Target: Endoribonuclease YbeY, from Phycisphaerales bacterium.

Target sequence: MSATGLQFDLLDDTGRLGVACRAWITDRIQAVAAVLGMHGEIRVRVLDDQAMAAAHKEFLGVEGTTDVLTFDLQDREGATTEKPDILELGSYKDRSLFAIDSDILLCLDEALRHSTPGGYPVERELLLYVVHGVLHCLGWDDHEEAEAAAMHQLEDAVLKAVGVGPVFRLEA

Starting binder sequence: MSEEEKEEAVEEEIREYIDEHGIKLNSEENYKEMKKIYREIAKEFGVDTRDYYFDFFEIIFNGLF

The predicted pose of the binder on its target:
Amino acid sequence: MSATGLQFDLLDDTGRLGVACRAWITDRIQAVAAVLGMHGEIRVRVLDDQAMAAAHKEFLGVEGTTDVLTFDLQDREGATTEKPDILELGSYKDRSLFAIDSDILLCLDEALRHSTPGGYPVERELLLYVVHGVLHCLGWDDHEEAEAAAMHQLEDAVLKAVGVGPVFRLEA
Amino acid sequence: MSEEEKEEAVEEEIREYIDEHGIKLNSEENYKEMKKIYREIAKEFGVDTRDYYFDFFEIIFNGLF
């Protein structure tokens, strides 16, 4: 039973994630939701390169695979411009401030290309991809270098707060 | 109506909607629009979209995955 009010669903199309891996990701995402003061629904589907490239082309008209595709379905008309801030992470837990309704596609093969040379488990990379997609839904953008750097710092802070730590990111 | 019949009805309505409105499913905006329509149709037929979330991909993209 989630204390955060977040419904998280994960479907592994590749068949290559073990039960323990999927359970770990699910458990850590609930911790992420608590840290971010986030509630609502996240639906994740894990794909291989071929399926991700097809989805990338079909949904966005872009050729080639990618690491994560995120679709923000939350109605944000009249929404505030506030987004999670690294300086406020300690203050969100009991407030349920950020609504999310998102479909997220993850590429397992892309995650493996980063995690395998880095010597850390692939589920840590997949967790990073979900956090990345969530922050995009909540108003972060990584097109500009300064904002991208700040977004990465926030991602690292969130992962550290849920007991994963930023060490794994430095090897990517 | 059986669960299978409900799902079939939802699928038929979505395909009819796409055909009628000439919807192109090659943009993020169209994905969001179609997801909203799918949820409304599913609700009408008593299909819980959380149980059938990924069926949307199968219905719309005919074996994309």
């Amino acid at each position: 039973m989630s204390a955060t009010g977040l419904q998280f669903d994960l479907l592994d199309d590749t068949g290559r994630l073990g039960v323990a891996c999927r359970a770990w990701i699910t458990d850590r995402i609930q911790a992420v939701a608590a840290v971010l003061g986030m509630h609502g629904e996240i639906r994740v589907r894990v794909l291989d390169d071929q399926a991700m490239a097809a989805a990338h082309k079909e949904f966005l008209g872009v050729e080639g695979t990618t690491d994560v595709l995120t679709f923000d379905l939350q109605d944000r008309e009249g929404a505030t411009t506030e987004k999670p801030d690294i300086l406020e992470l300690g203050s969100y837990k009991d407030r349920s401030l950020f609504a999310i309704d998102s479909d997220i596609l993850l590429c397992l093969d892309e995650a493996l290309r980063h995690s395998t040379p880095g010597g850390y488990p692939v589920e840590r990379e997949l967790l990073l991809y979900v956090v990345h997609g969530v922050l995009h839904c909540l108003g972060w953008d990584d097109h500009e270098e300064a904002e991208a750097a700040a977004m990465h710092q926030l991602e690292d802070a969130v992962l550290k707060a849920v007991g994963v730590g930023p060490v794994f990111r430095l090897e990517a | 109506m059986s669960e299978e019949e409900k799902e079939e009805a939802v699928e038929e309505e979505i395909r009819e909607y796409i055909d009628e409105h000439g919807i192109k499913l090659n943009s993020e905006e169209n994905y969001k629009e179609m997801k909203k329509i799918y949820r409304e149709i599913a609700k009408e037929f008593g299909v819980d979209t959380r149980d059938y979330y990924f069926d949307f991909f199968e219905i719309i993209f005919n074996g994309l995955f």

Every structure and outcome described here is a model's prediction, and none has been tested in the lab.

## Trial 1: K32L/K35F/F54L/F57Y

This candidate makes four swaps in the starting binder: K32L and K35F in helix 2, F54L in a loop, and F57Y in helix 3. It is much less likely to bind than the start, by the model, so the start remains the incumbent.

In the start, K32's side chain hydrogen-bonds to the backbone of target D72 and rests against L73. K35 also lies on L73 and forms a salt bridge with D103. F54 covers target residues L11, V44 and R45, while F57 sits against F59 and L105. With all four changed, the model no longer places the binder reliably, so there are no new contacts to compare. Losing two positive charges opposite an acidic patch probably hurts, but the four swaps can't be separated.

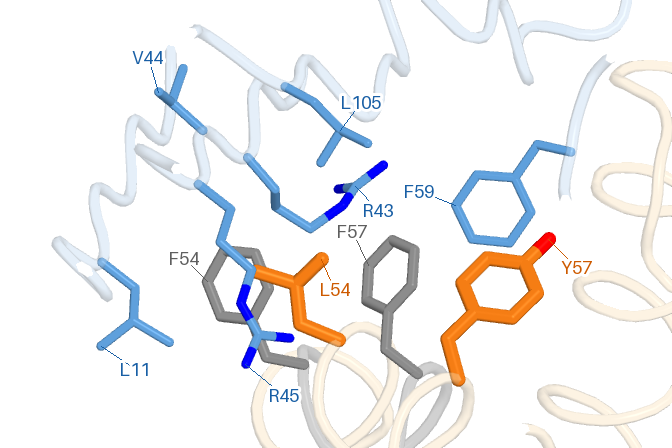
F54L and F57Y laid onto the earlier design's pose, with the old side chains in gray, the new ones in orange, and target residues L11, R43, V44, R45, F59 and L105 in blue. Each close-up shows one of several predicted models, with close polar atoms joined by dashes; the text counts only contacts that most of the models share.

## Trial 2: Y53Q/L64V

Two loop positions change here, Y53Q and L64V. The pair is favored by the calculation over the start and becomes the incumbent.

Y53 lies against target R43. Q53 keeps that contact and adds both packing and a hydrogen bond with D9, a plausible gain from a polar side chain placed between two charged residues. At the other position, L64 packs on A54 and E58, whereas the smaller V64 only grazes E58. Elsewhere, binder F54 gains L10 and I60 gains F59, while F65 loses R45. The contacts point toward Q53 as the helpful change, but the two swaps were made together, so neither can be credited alone.

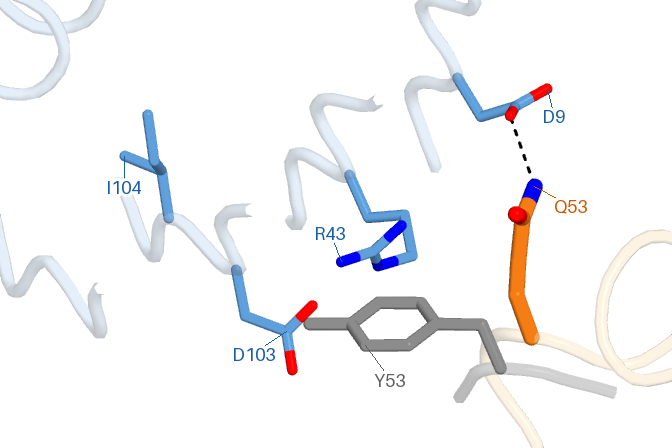
Y53Q, with target residues D9, R43, D103 and I104.

## Trial 3: R39D/F61I

This candidate combines R39D in helix 2 with F61I in a loop near the binder's end. It underperforms the incumbent in silico by a wide margin, and the incumbent stays.

R39 forms a salt bridge with target D101, although it also sits near the like-charged R43. F61 packs on A54 and A55, in a target helix. The model gives no trustworthy placement for the changed binder, so the new contacts can't be read. One likely problem is charge: D39 would put an acid where a base had been pairing with an acid. How much F61I adds is unknown.

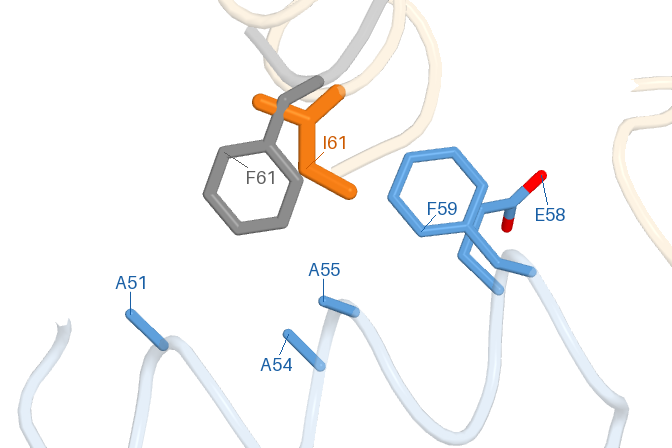
F61I, with target residues A51, A54, A55, E58 and F59.

## Trial 4: Q53F

A single swap, Q53F, revisits the loop position changed in trial 2. The candidate is less likely to bind than the incumbent, by the model, and is not carried forward.

Q53 hydrogen-bonds to target D9 and packs on both D9 and R43. F53 holds no lasting contact with the target. The neighboring F54 suffers too, losing L10, L11 and R43. Phenylalanine's side chain can't form the hydrogen bond that glutamine makes with D9, which probably explains part of the drop. Since this is the only change, the result belongs to position 53: here the model prefers glutamine to phenylalanine.

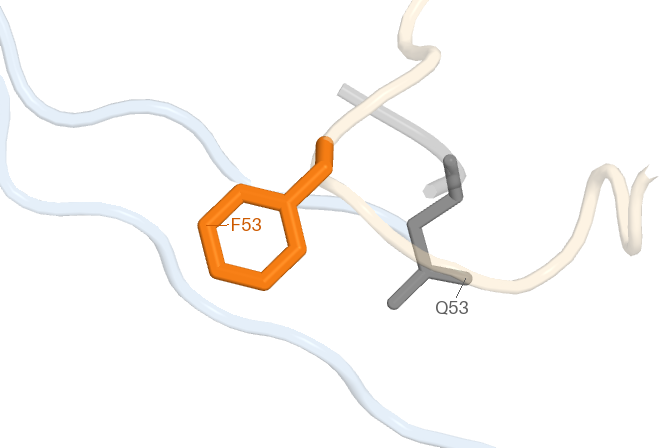
Q53F, with the old binder laid onto the new pose and no target residue close enough to be drawn.

## Trial 5: F54G

Next comes F54G, one residue along the same loop. It is disfavored by the calculation, and the incumbent stands.

F54 has the broadest set of contacts in this loop, reaching target D9, L10, L11, R43, V44 and R45. With G54, only light touches on L11 and R45 remain. The loss spreads: Q53 no longer packs on D9, and I60 comes away from F59. Glycine has no side chain with which to cover this surface, and that is the likely reason for the weaker prediction.

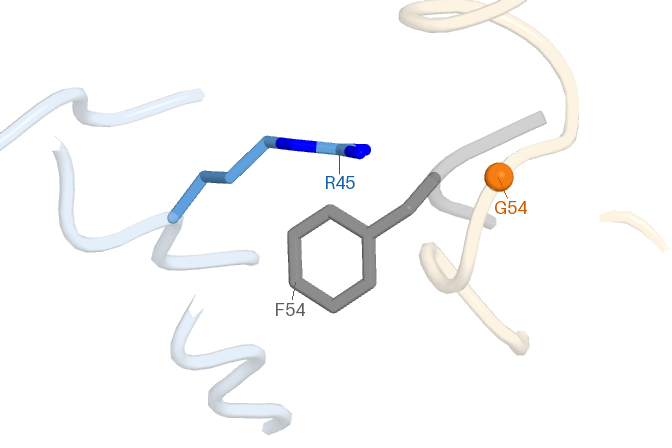
F54G, with the old binder laid onto the new pose and target residue R45.

## Trial 6: E28Q

E28Q, in helix 2, exchanges an acidic side chain for a neutral one of similar size. The calculation rates this candidate about level with the incumbent, which is kept.

E28 packs on target F71. Q28 keeps F71, adds L60, and its side chain hydrogen-bonds to the backbone of T70. Against those gains, Q53 loses its packing on D9 and F54 loses L10. The local improvement and the losses elsewhere may offset each other, though the contacts alone can't prove it. At this position, removing the negative charge appears to cost little.

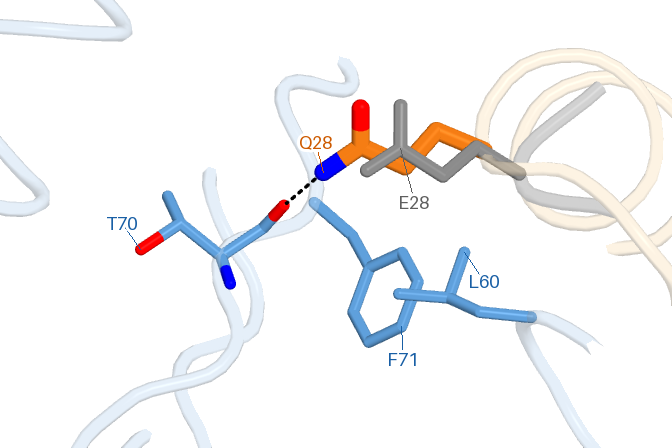
E28Q, with target residues L60, T70 and F71.

## Trial 7: F54I

F54I returns to the loop position that glycine occupied in trial 5, this time with a greasy side chain. It still underperforms the incumbent in silico, and the incumbent is unchanged.

The incumbent's F54 spreads over D9, L10, L11, R43, V44 and R45. I54 settles on none of them, and Q53 loses its packing on D9. Isoleucine is hydrophobic but smaller than phenylalanine and has no aromatic ring, so being greasy is apparently not enough. Taken with F54G, this suggests that the model wants phenylalanine's size, its flat ring, or both.

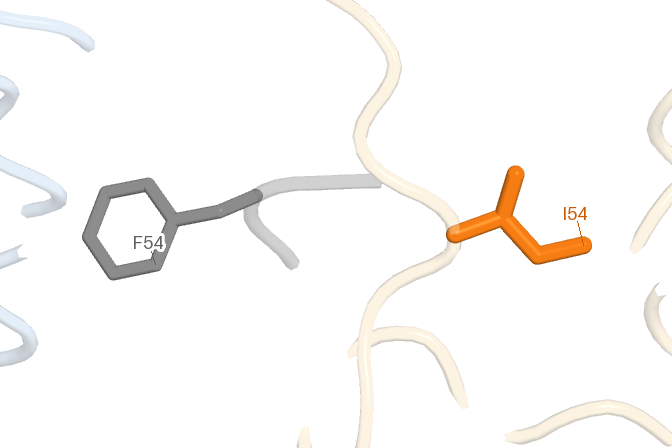
F54I, with the old binder laid onto the new pose and no target residue close enough to be drawn.

## Trial 8: R39Y/Q53D

R39Y in helix 2 is paired with Q53D in the loop. Together they make a candidate less likely to bind than the incumbent, by the model, and neither swap is kept.

R39's salt bridge with target D101 disappears, and Y39 makes only slight contact with R43. D53 has no lasting contact, where Q53 had hydrogen-bonded to D9 and packed on D9 and R43. F54 again loses L10, L11 and R43. Binder D55 does gain a salt bridge with R45, but that doesn't rescue the prediction. An acid at 53 would face the acidic D9, a probable source of repulsion, yet the shares of the two swaps remain unknown.

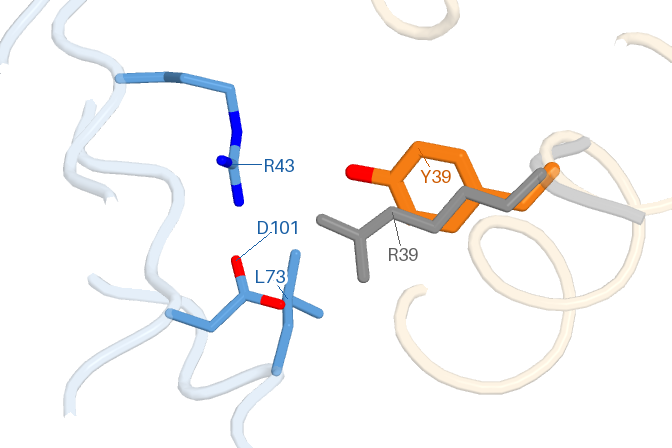
R39Y, with target residues R43, L73 and D101.

## Trial 9: L25A/E28A/E58N/N62P

Four swaps arrive together: L25A in a loop, E28A in helix 2, E58N in helix 3, and N62P in a loop. The combination outperforms the incumbent in silico and takes its place.

The contacts change only modestly. A25 still packs on target F59, as L25 did. A28 lightly touches F59, L60 and F71, where E28 had packed on F71. E58 forms a salt bridge with R45 but also lies near the acidic D13; N58 gives up the salt bridge and hydrogen-bonds to R45 instead. Position 62 touches nothing before or after. Removing a negative charge near D13 may help, but the contacts don't clearly explain the gain, and no single swap can claim it.

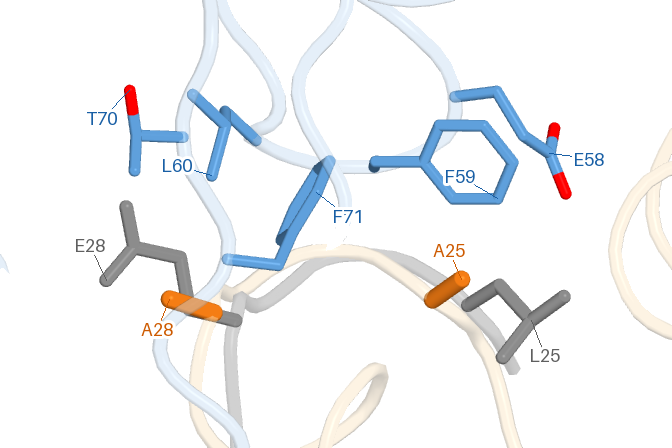
E28A and L25A, with target residues E58, F59, L60, T70 and F71.

## Trial 10: N26R/Y31W/Q53E/F56W

This candidate carries N26R and Q53E in loops, Y31W in helix 2, and F56W in helix 3. It is strongly disfavored by the calculation, and the incumbent remains.

Several local contacts look good. R26 forms a salt bridge with target E58, and E53 forms one with R43. W31 keeps its hydrogen bond to D103 and gains L105, though it loses L73. W56 only brushes D103, much as F56 did. The losses lie elsewhere: Q53's hydrogen bond to D9 is gone, S27 loses its backbone-to-backbone hydrogen bond with F59, A25 no longer packs on F59, and F57 leaves R45. An acid at 53 beside D9 may be unfavorable, but four joint swaps leave the cause open. New salt bridges, at least, don't guarantee a better prediction.

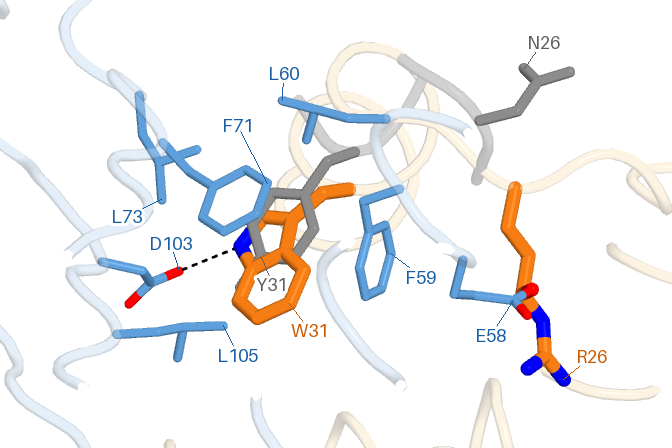
Y31W and N26R, with target residues E58, F59, L60, F71, L73, D103 and L105.

## Trial 11: Q53F

Q53F is tried again, now in the background set by trial 9. This candidate, too, is less likely to bind than its incumbent, by the model, and glutamine stays.

In this background, Q53 hydrogen-bonds to both D9 and R43 of the target. F53 does find a place this time, packing on R43 and D103, but both hydrogen bonds are lost. F54 also gives up D9, R43 and V44. The likely reason is again polarity: phenylalanine can touch these charged residues but can't replace glutamine's side-chain hydrogen bonds.

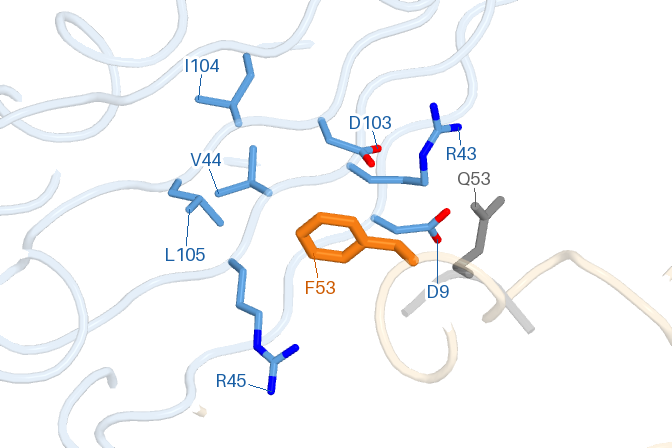
Q53F, with target residues D9, R43, V44, R45, D103, I104 and L105.

## Trial 12: K35Y

K35Y replaces a helix 2 lysine with a tyrosine. The candidate underperforms the incumbent in silico and is set aside.

K35 packs on target L73 and forms a salt bridge with D103, despite lying near the like-charged R43. Y35 keeps L73, packs on D101, and hydrogen-bonds to R43 and D101. What it can't keep is the salt bridge. Q53 also loses its hydrogen bond and packing with D9. Tyrosine carries no positive charge to offer this acidic patch, and its new hydrogen bonds seem not to make up for that.

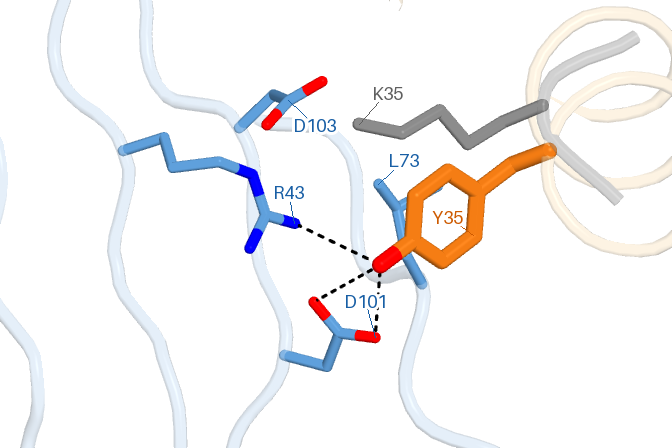
K35Y, with target residues R43, L73, D101 and D103.

## Trial 13: R39K/R50G/N58Q/F61Q

Here R39K in helix 2 joins R50G and F61Q in loops and N58Q in helix 3. The candidate is far less likely to bind than the incumbent, by the model, which therefore stays.

In the incumbent, R39 pairs with target D101, R50 lies against E41, N58 hydrogen-bonds to R45, and F61 packs on A54, A55, E58 and F59. The altered binder has no dependable predicted pose, so none of the replacements can be judged by its contacts. K39 keeps the positive charge, so charge loss at 39 is not the explanation. Replacing greasy F61 with polar glutamine is a reasonable suspect, but only a suspect.

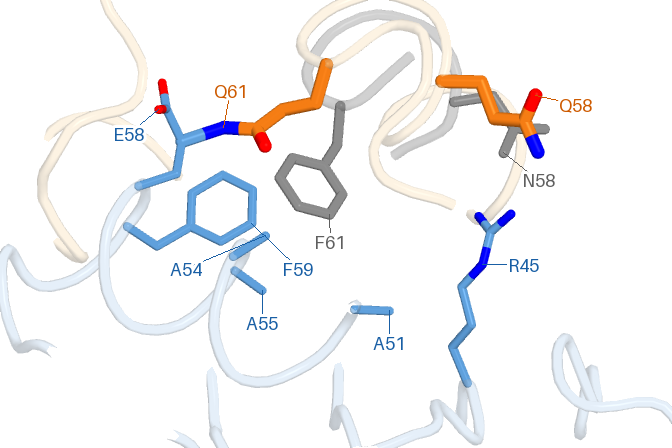
F61Q and N58Q, with target residues R45, A51, A54, A55, E58 and F59.

## Trial 14: F57Q

F57Q puts a polar side chain in place of an aromatic one in helix 3. It is favored by the calculation and becomes the new incumbent.

F57 packs on target R45, F59 and L105. Q57 gives up that packing and hydrogen-bonds to R45. Nearby, F65 picks up F59 and L105, so both greasy residues remain covered, and V64 gains A55. There are costs: F61 loses A54 and A55, and Q53 loses its hydrogen bond to R43 while keeping the one to D9. A polar partner for charged R45, with F65 covering the hydrophobic surface, is a plausible reason for the gain. As a lone swap, it earns the credit.

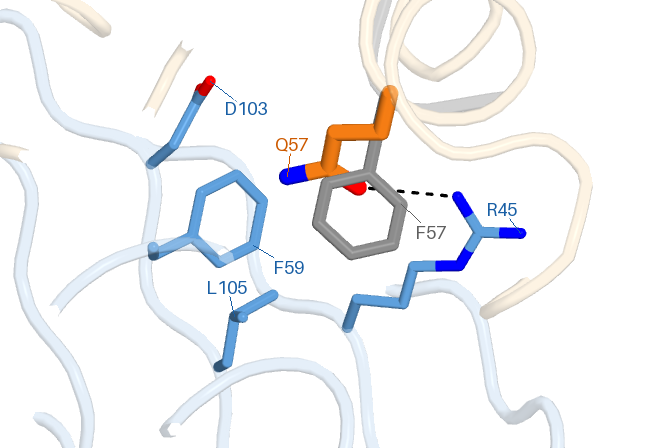
F57Q, with target residues R45, F59, D103 and L105.

## Trial 15: Q53F

The same loop swap, Q53F, is now made beside Q57. The candidate is disfavored by the calculation relative to the incumbent, so Q53 is retained.

F53 still packs on target R43 but loses D9 entirely, both the hydrogen bond and the packing. F54 again lets go of D9 and R43. The inference from the earlier backgrounds holds here: an aromatic side chain can't supply the hydrogen bond that glutamine offers D9.

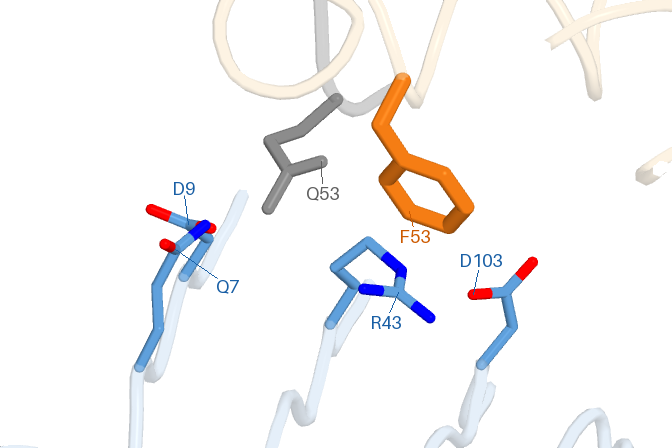
Q53F, with target residues Q7, D9, R43 and D103.

## Trial 16: A28Q/D48K

A28Q in helix 2 comes with D48K in a loop. In silico, the pair performs about as well as the incumbent, which is not replaced.

A28 touches target L60 and F71 only lightly. Q28 packs on F59, and its side chain hydrogen-bonds to the backbone of T70 and D72. Position 48 has no lasting contact with either residue. R50 trades its packing on E41 for a salt bridge with D9, but S27 loses its backbone-to-backbone hydrogen bond with F59, and Y31 loses its packing there. Gains and losses may balance, as they might have for E28Q.

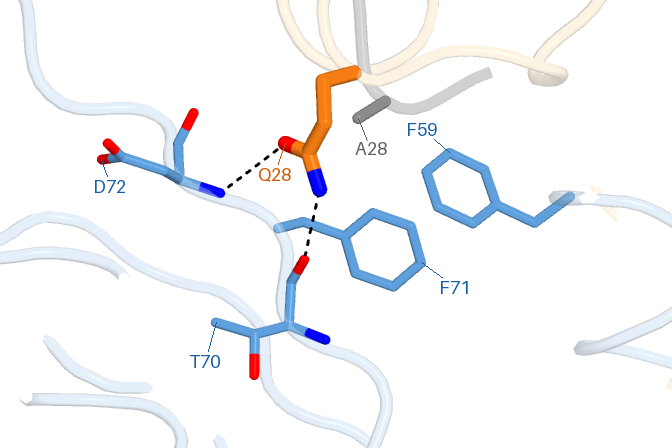
A28Q, with target residues F59, T70, F71 and D72.

## Trial 17: K35E/F65Y

K35E in helix 2 is joined by F65Y at the binder's last residue. This candidate falls far below the incumbent in the model's estimate of binding, and both swaps are dropped.

E35 still packs on target L73, but K35's salt bridge with D103 is gone. F65 packs on R45, L47, F59 and L105; Y65 barely reaches R45. Q53 also loses D9, and F54 loses L10. New contacts from Q57 to D103 and from V64 to R45 don't compensate. Placing an acid near D103 is a likely source of repulsion, but F65Y may contribute as well.

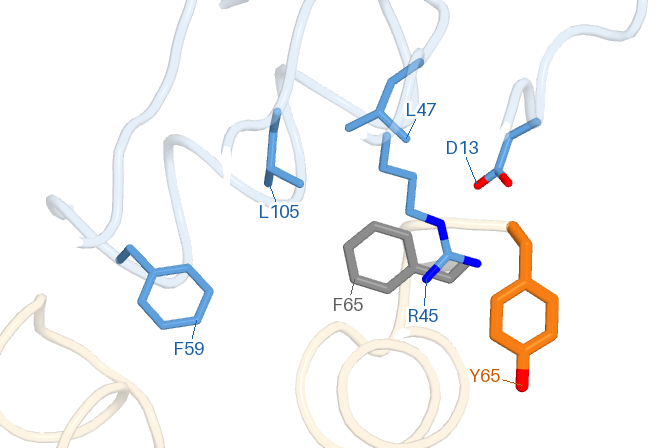
F65Y, with target residues D13, R45, L47, F59 and L105.

## What this target wants from a binder

The best design overall is the candidate from trial 14. It carries L25A, E28A, Y53Q, F57Q, E58N, N62P and L64V, and the model strongly favors it over the start.

Final binder sequence: MSEEEKEEAVEEEIREYIDEHGIKANSAENYKEMKKIYREIAKEFGVDTRDYQFDFQNIIFPGVF

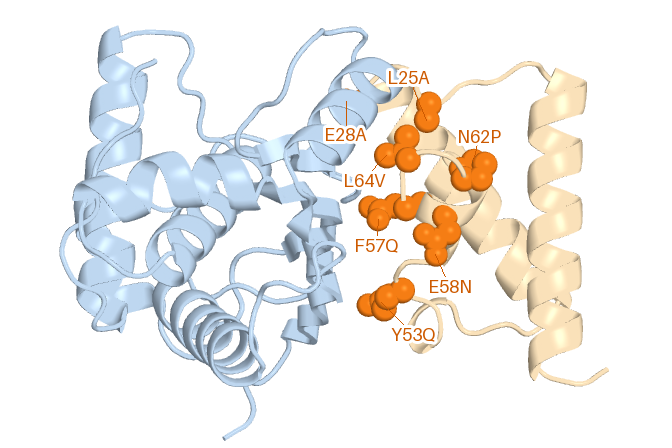
The whole final complex, with the target in pale blue, the binder in pale orange, and the side chains that differ from the start as orange spheres.

The clearest lessons come from the loop at 53 and 54. Position 53 faces target D9 and R43, and the predictions favor glutamine over phenylalanine in every background tried. Acids there appear only in losing combinations. Position 54 needs a large aromatic side chain to cover the strand residues from D9 to L11 and R43 to R45; glycine and isoleucine both fall short alone, and leucine fails in company.

Helix 2 should present positive charge to the target's acids. K35 pairs with D103, and tyrosine alone is worse there. R39 pairs with D101, but its replacements were always tested with other swaps, so its importance is likely rather than shown. Position 28 is forgiving, with alanine and glutamine both compatible with good predictions.

Near R45, the predictions favor a polar residue at 57, where glutamine beats phenylalanine directly. N58 also hydrogen-bonds to R45, though its own contribution was never isolated. Around F59, L105 and the alanines of the target helix, greasy side chains at 61, 64 and 65 fit the surface; changes at 61 and 65 appear only in heavily disfavored combinations, so that advice is provisional.

What to avoid, by these predictions, is an acid facing D101 or D103, a greasy side chain at 53, or a small one at 54. It is also unwise to judge a swap by its new contacts alone, since several candidates gain a local bond and still score worse as a whole.